# Side-chain chemistry at a nanobody interface with Hcp

The target is Hcp, the type VI secretion system needle protein from Flavobacteriaceae.

Target sequence: MSFLAKLIVDGQEYNVLHCNYNFEQPMDHTGKPSGKPRGGQIMITIESQGKSDLFHWMMEPEQTKDGAIIFYKRDALSRLQEVTFTQAFCVSLEEEFDAIDDVPMQKTIVISATTITIGDMTFENSWGE

Starting nanobody, numbered sequentially along its chain: QVQLQESGGGLVQAGGSLRLSCAASGYTSSIIITAWYRQAPGKEREFVAAILLSGDLEYADSVKGRFTISRDNAKNTVYLQMNSLKPEDTAVYYCAAESLRRAIINLYWGQGTQVTVSS

Folding the sequences together gives this model.
Amino acid sequence: MSFLAKLIVDGQEYNVLHCNYNFEQPMDHTGKPSGKPRGGQIMITIESQGKSDLFHWMMEPEQTKDGAIIFYKRDALSRLQEVTFTQAFCVSLEEEFDAIDDVPMQKTIVISATTITIGDMTFENSWGE
Amino acid sequence: QVQLQESGGGLVQAGGSLRLSCAASGYTSSIIITAWYRQAPGKEREFVAAILLSGDLEYADSVKGRFTISRDNAKNTVYLQMNSLKPEDTAVYYCAAESLRRAIINLYWGQGTQVTVSS
């Protein structure tokens, strides 16, 4: 089954090739949770478009942005999942280029957000503004 | 808030053409996708076509090659050009838009416009 995934930030839309996020919480020696859930980072791989605005976001460490990652089922363009984020820092940017013609240019960013909302559930980072 | 107003529906003979319009007003700069759906009597609402913020286009298989979606940003209007119409295209056509503002996604629907294709 194929999906259509888009990253939208500052009125720009990027084709998402890969998206990963996780949440963890510490546990004691018995395996029971012993702290608060941790998370707030999303790793996003997009097709390179030659735009520099993501680089600018990365290089300005206090700049935050709001945005969304939206996943659609391609056959009905129905919403499969949505992830929204607020007051997010871009904390990593990697661009991969291979001179071999079969590998397209890709950009991978990691964002660290004050809030992440996945469907109807919201995670809030305690550092946030 | 976004308001959507469809127009251009009507009665047409099979093989004919119609052009639907969806005029958007309000916070239109927040719109990230505009789509057409249709609902025939006794059937579920089904996807027809969409235009994304980037300009990417998506079509249902049943309309590919016959329908074309387009956008005029100066008029905040999305069009659906429907050619080679068939009786099975008879339905109420709805415009829908999704907006993204401050990390909140909202879905808006128009009131619908009737398209009737006769033999």

All structures and binding effects here are computed, and would need experiments to confirm them.

## The CDR3 and CDR2 contacts

Round 1 assesses E98N, whose predicted binding is far weaker than that of the start, our first incumbent. Binder Glu98 forms a salt bridge with target Arg79 and a hydrogen bond with target Tyr72. Asparagine, shorter and neutral, probably cannot replace it, and the variant has no reliable bound model.

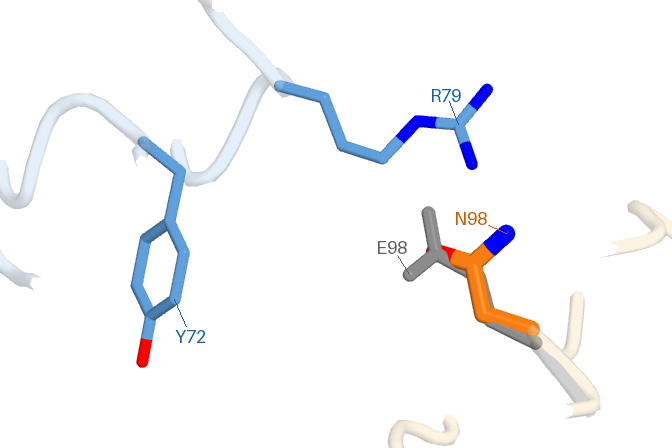
E98N beside Tyr72 and Arg79, with the old side chain gray, the new one orange and target residues blue. These views use one predicted model apiece and draw its polar contacts as dashes; the text counts only contacts that most of the models share.

If the binder is edited by L53H/E98R, it is expected to bind far less strongly. Binder Leu53 normally rests against target Gly11 and Glu13, while arginine at 98 would face the like charge of target Arg79. Repulsion is plausible, but no convincing complex emerges and either mutation could contribute.

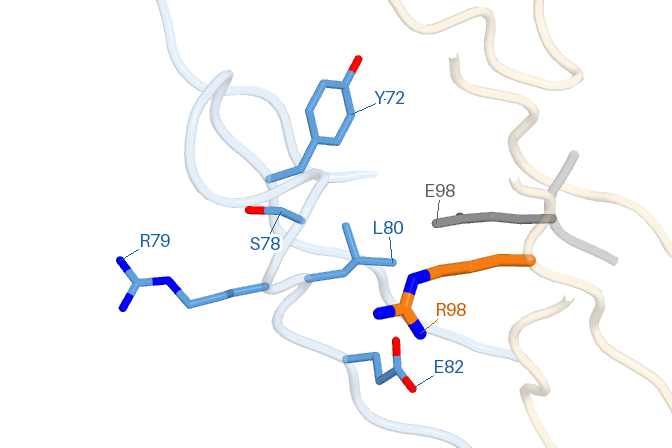
E98R near target Tyr72, Arg79 and Glu82.

Variant A103Q/I105Q shows a large loss in predicted affinity. Binder Ala103 makes a backbone hydrogen bond to target Thr84, and Ile105 covers target Ile70, Glu82 and Thr84. Two polar glutamines may suit this strand surface poorly, although their placement is uncertain.

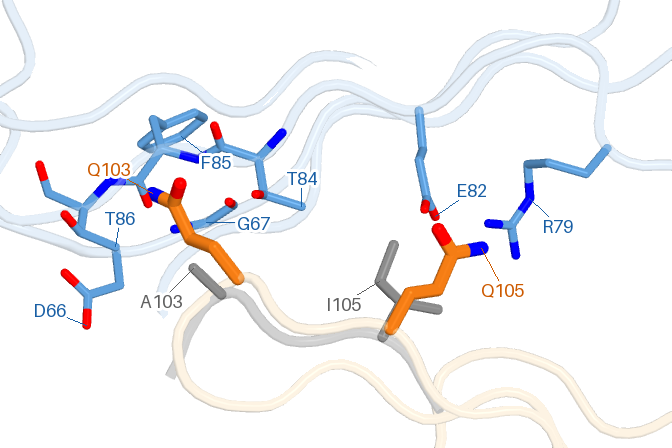
A103Q/I105Q, laid onto the earlier design's pose, near target Glu82 and Thr84.

The S54M/I105F change seems to do nothing to predicted binding. Binder Phe105 covers the same three residues as isoleucine. Met54 keeps the backbone hydrogen bond to target Glu13 but loses the one from serine's hydroxyl. Elsewhere, packing is gained on target Tyr72, Ala76 and Leu77, while some CDR2 packing and binder Ala103's hydrogen bond disappear. These shifts may cancel, and the start remains the incumbent.

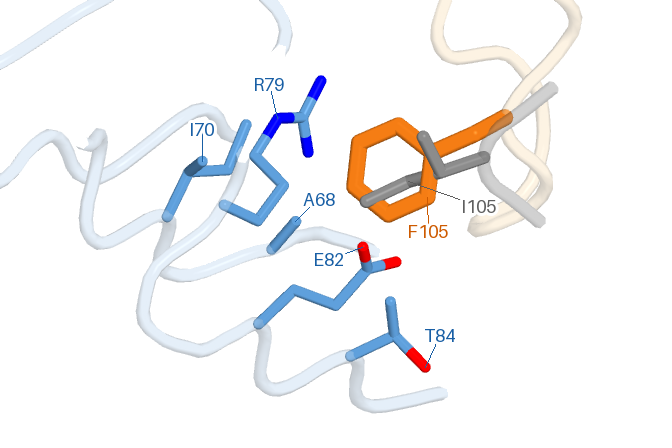
I105F beside target Ile70, Glu82 and Thr84.

Round 5 assesses L52E, and its computed binding is far weaker than the incumbent's. Binder Leu52 lies against target Lys6 and Glu13. Glutamate might pair with the lysine, but it also removes a hydrophobic surface and approaches another acid, which may explain why no dependable pose is found.

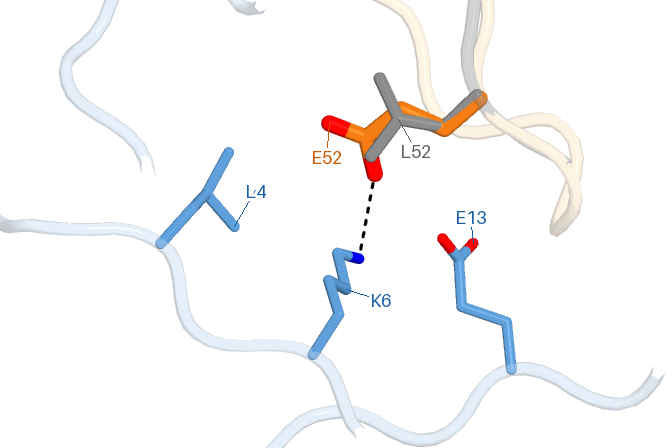
L52E beside target Leu4, Lys6 and Glu13.

With R102Y, the binder is predicted to bind less strongly. Its Arg102 only grazes target Asp66 and Thr86, and the tyrosine variant cannot be placed with confidence. The contacts do not explain this loss.

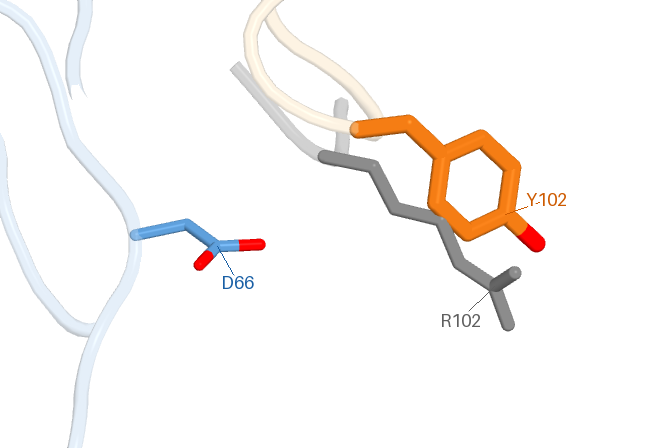
R102Y near target Asp66.

## CDR1, CDR2 and the surface around target Lys6 and Ile8

Variant D56Q, modelled against the target, gains affinity. Binder Asp56 forms a salt bridge with target Lys6 but sits close to the negative charge of target Glu13. Glutamine holds the lysine through a hydrogen bond, presumably without that repulsion. A salt bridge must be judged together with its neighbours. D56Q is carried forward.

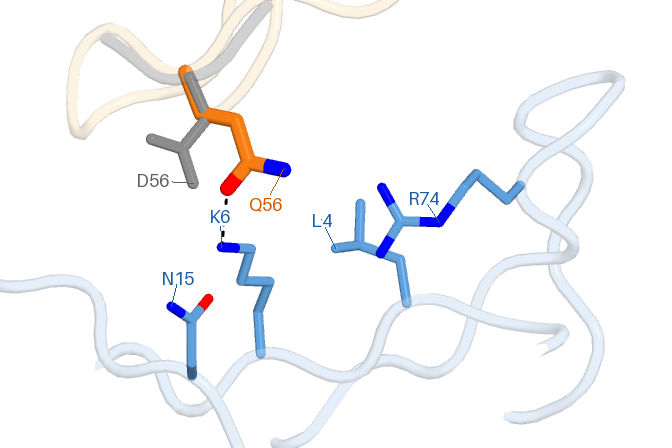
D56Q near target Lys6, Asn15 and Arg74.

The I32M change seems to hurt predicted binding badly. Binder Ile32 meets target Ile8, whereas the methionine variant has no trustworthy pose. Both side chains are hydrophobic, so shape or rigidity may matter: a slender, flexible chain could fill this spot poorly.

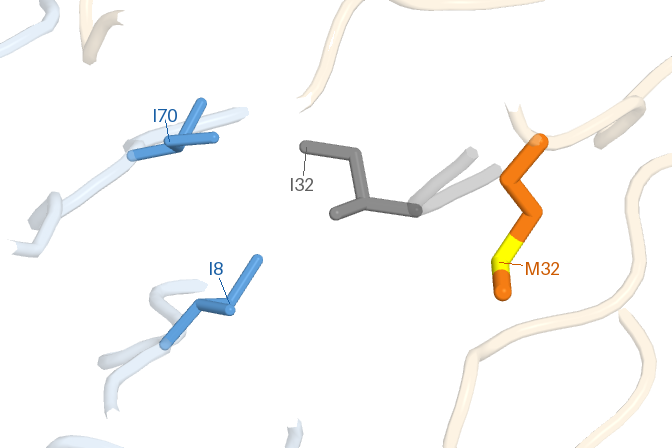
I32M, laid onto the earlier design's pose, near target Ile8 and Ile70.

Round 9 assesses I33L/L52F, whose predicted binding is far stronger than the incumbent's. Binder Leu33 keeps isoleucine's contact with target Leu77 and also reaches Tyr72. Binder Phe52 retains target Lys6 and Glu13 and adds Leu4, Tyr72 and Leu77. Fuller hydrophobic packing is the likely benefit, though this round alone cannot divide the credit. Both mutations join the incumbent.

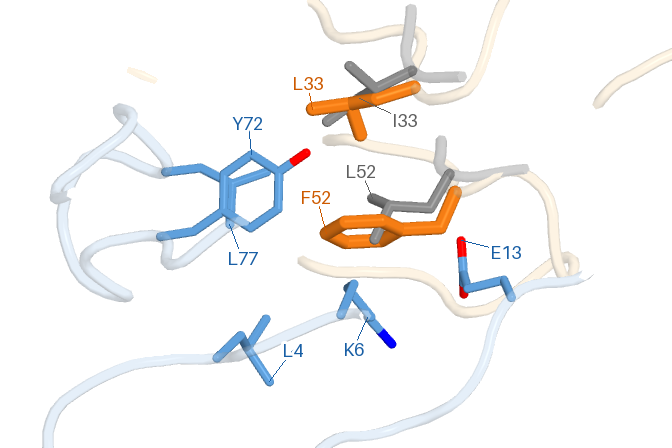
I33L/L52F among target Leu4, Lys6, Glu13, Tyr72 and Leu77.

If this binder is edited by S54R, it is expected to bind about as strongly. Serine's side-chain hydrogen bond to target Glu13 gives way to a backbone one, and arginine also touches target Gln49. No salt bridge appears despite the opposite charges, and Ser54 stays.

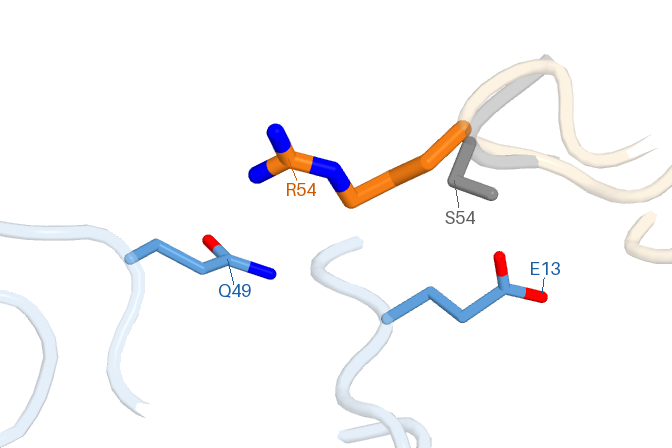
S54R beside target Glu13 and Gln49.

Variant F52L shows essentially no change in computed affinity. Restoring leucine gives up this position's contacts with target Leu4, Tyr72 and Leu77, leaving Lys6 and Glu13. Since binder Leu33 is still present, I33L probably supplies most of the gain in round 9. The incumbent keeps Phe52, but its extra contacts appear dispensable.

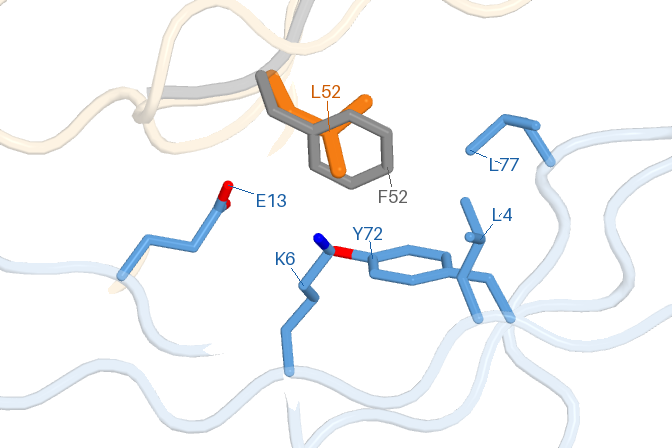
F52L among target Leu4, Lys6, Glu13, Tyr72 and Leu77.

The S54V/L100R change is predicted to hurt greatly. Valine removes the hydroxyl that bonds to target Glu13, and arginine puts a charge where binder Leu100 meets the nonpolar target residues Ile8 and Ala68. No credible complex results. Position 54 tolerates other replacements, so L100R is the likelier cause, but it is not tested alone.

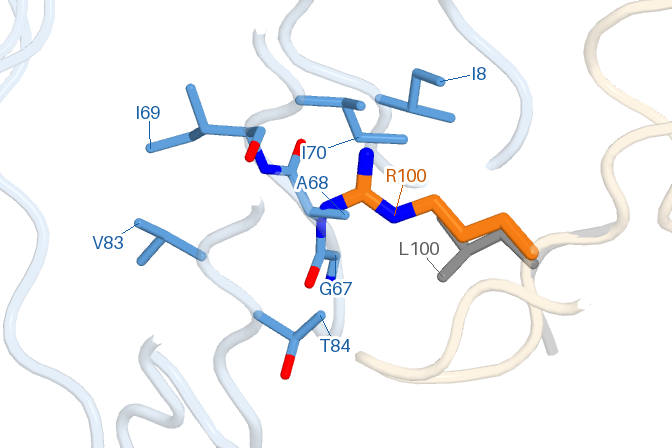
L100R, laid onto the earlier design's pose, near target Ile8, Ala68 and Ile70.

Round 13 assesses L53Y, and its modelled binding is weaker than the incumbent's. Binder Leu53 fits against target Gly11 and Glu13, with a backbone hydrogen bond to the latter. Tyrosine merely brushes both, perhaps because its ring is too bulky to settle there. A new contact between binder Leu100 and target Gly67 does not compensate.

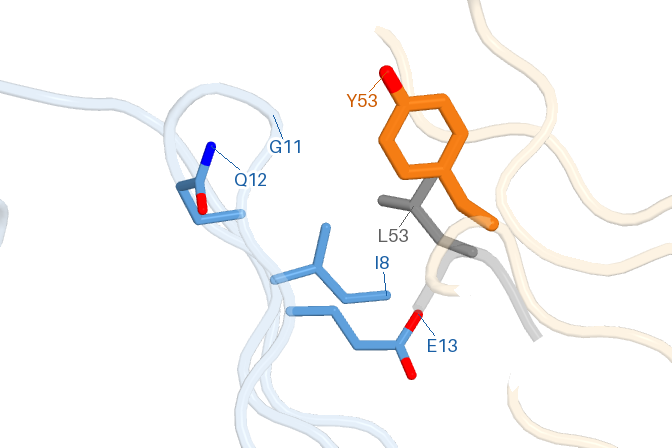
L53Y beside target Gly11, Gln12 and Glu13.

## The target's loops and neighbouring strands

Edited by L33I/A103G, the binder is expected to bind less strongly. Its residue 33 trades target Tyr72 for Ala76, while Gly103 preserves the backbone bond to target Thr84. Binder Phe47 and Phe52 leave target Leu77 and binder Leu53 loses its backbone bond, although binder Ala35 and Tyr37 gain contacts with target Leu77 and Asp75, respectively. The result fits a preference for Leu33, but glycine's flexibility may also cost something.

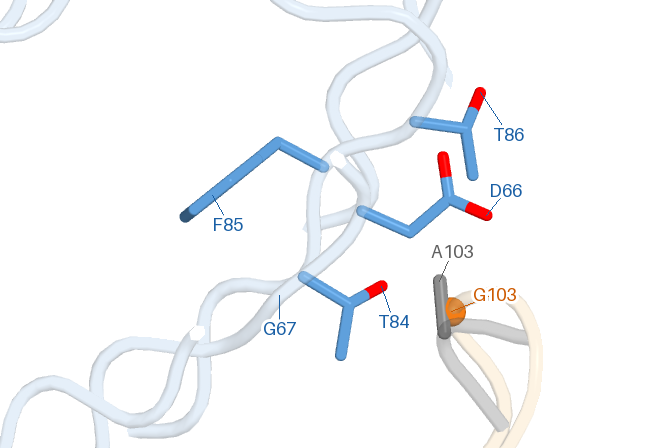
A103G near target Asp66, Thr84 and Thr86.

Variant R102N leaves predicted affinity about where it was. Binder Arg102 hardly reaches target Asp66, and asparagine makes no lasting contact. The positive charge thus seems unnecessary, suggesting that the earlier loss is specific to tyrosine. Arg102 is retained.

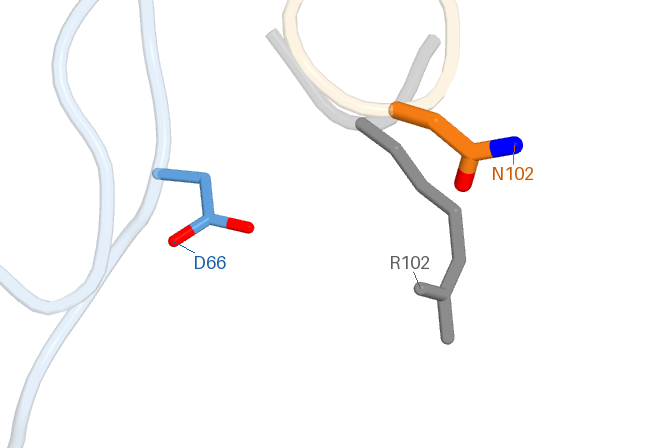
R102N near target Asp66.

The Q56D/E58Y change seems to make no difference to computed binding. Binder Asp56 again bridges to target Lys6 while sitting near Glu13. Binder Tyr58 exchanges glutamate's salt bridge with target Arg74 for packing and a hydrogen bond to that residue's backbone, and keeps target Leu77 but loses Leu4. Binder Tyr37 also loses its bond to the Leu77 backbone. Tyrosine may offset the return of aspartate, but it is never tried alone. Neither mutation is kept.

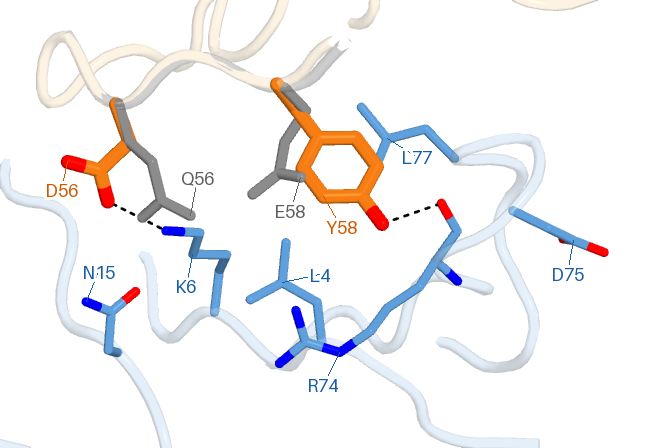
Q56D/E58Y near target Lys6, Arg74 and Leu77.

Round 17 assesses L107D, whose predicted binding is stronger than the incumbent's. Binder Leu107 has no stable partner, whereas aspartate forms a salt bridge with target Arg79, already paired with binder Glu98. An idle position apparently becomes useful by matching a nearby charge. L107D is carried forward.

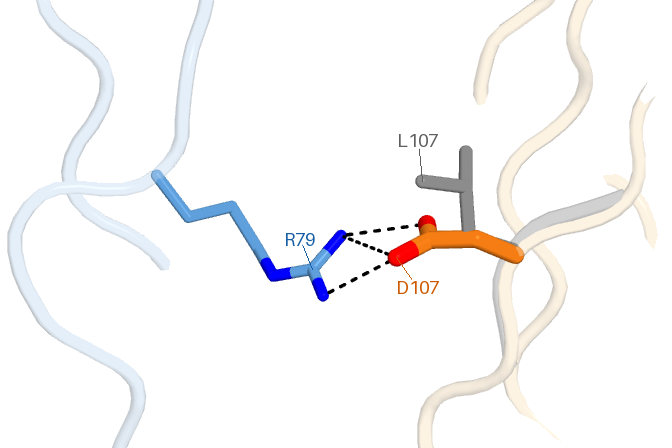
L107D beside target Arg79.

With I32F, the binder is expected to bind about as strongly as before. Phenylalanine keeps target Ile8 and adds Ile70. Meanwhile, binder Glu58 gains packing on target Arg74, and binder Glu98 loses packing on target Tyr72. A rigid ring seems acceptable where flexible methionine is not, but Ile32 stays.

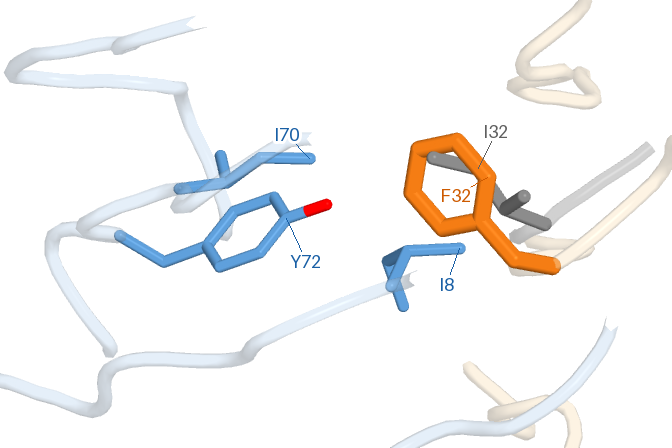
I32F near target Ile8, Ile70 and Tyr72.

## The interface as a whole

The best design of the series carries I33L/L52F/D56Q/L107D. It is predicted to bind far more strongly than the start, with a confidently modelled interface.

Final sequence: QVQLQESGGGLVQAGGSLRLSCAASGYTSSIILTAWYRQAPGKEREFVAAIFLSGQLEYADSVKGRFTISRDNAKNTVYLQMNSLKPEDTAVYYCAAESLRRAIINDYWGQGTQVTVSS

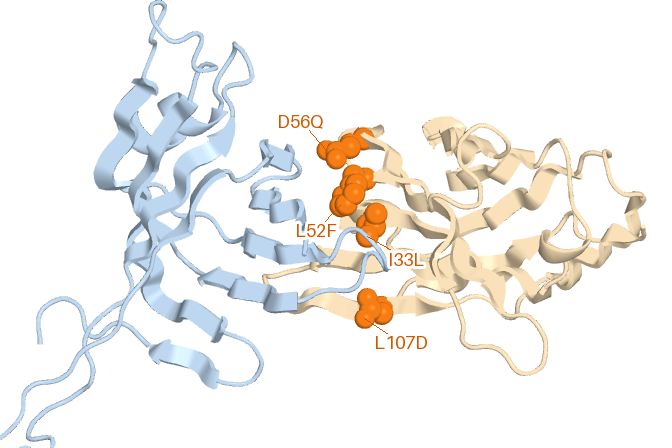
The final complex, with the target pale blue, the binder pale orange and side chains that differ from the start as orange spheres.

Around target Tyr72, Leu77 and Arg79, the predictions favor leucine at binder position 33, glutamate at 98 and a second acid at 107. Near target Lys6 and Glu13, they favor neutral binder residues: glutamine at 56, leucine or phenylalanine at 52, and leucine at 53. Over target Ile8, Ala68 and Ile70, they favor hydrophobic cover, with isoleucine or phenylalanine at binder position 32. Leucine at 100 and isoleucine or phenylalanine at 105 fit the same pattern, though that evidence comes from paired mutations.

Binder positions 54 and 102 allow some variation without predicted gain. The models argue against removing the acid at 98, placing an acid at 52, or using methionine at 32 or tyrosine at 53 or 102, and less certainly against polar or charged side chains at 100 and 105.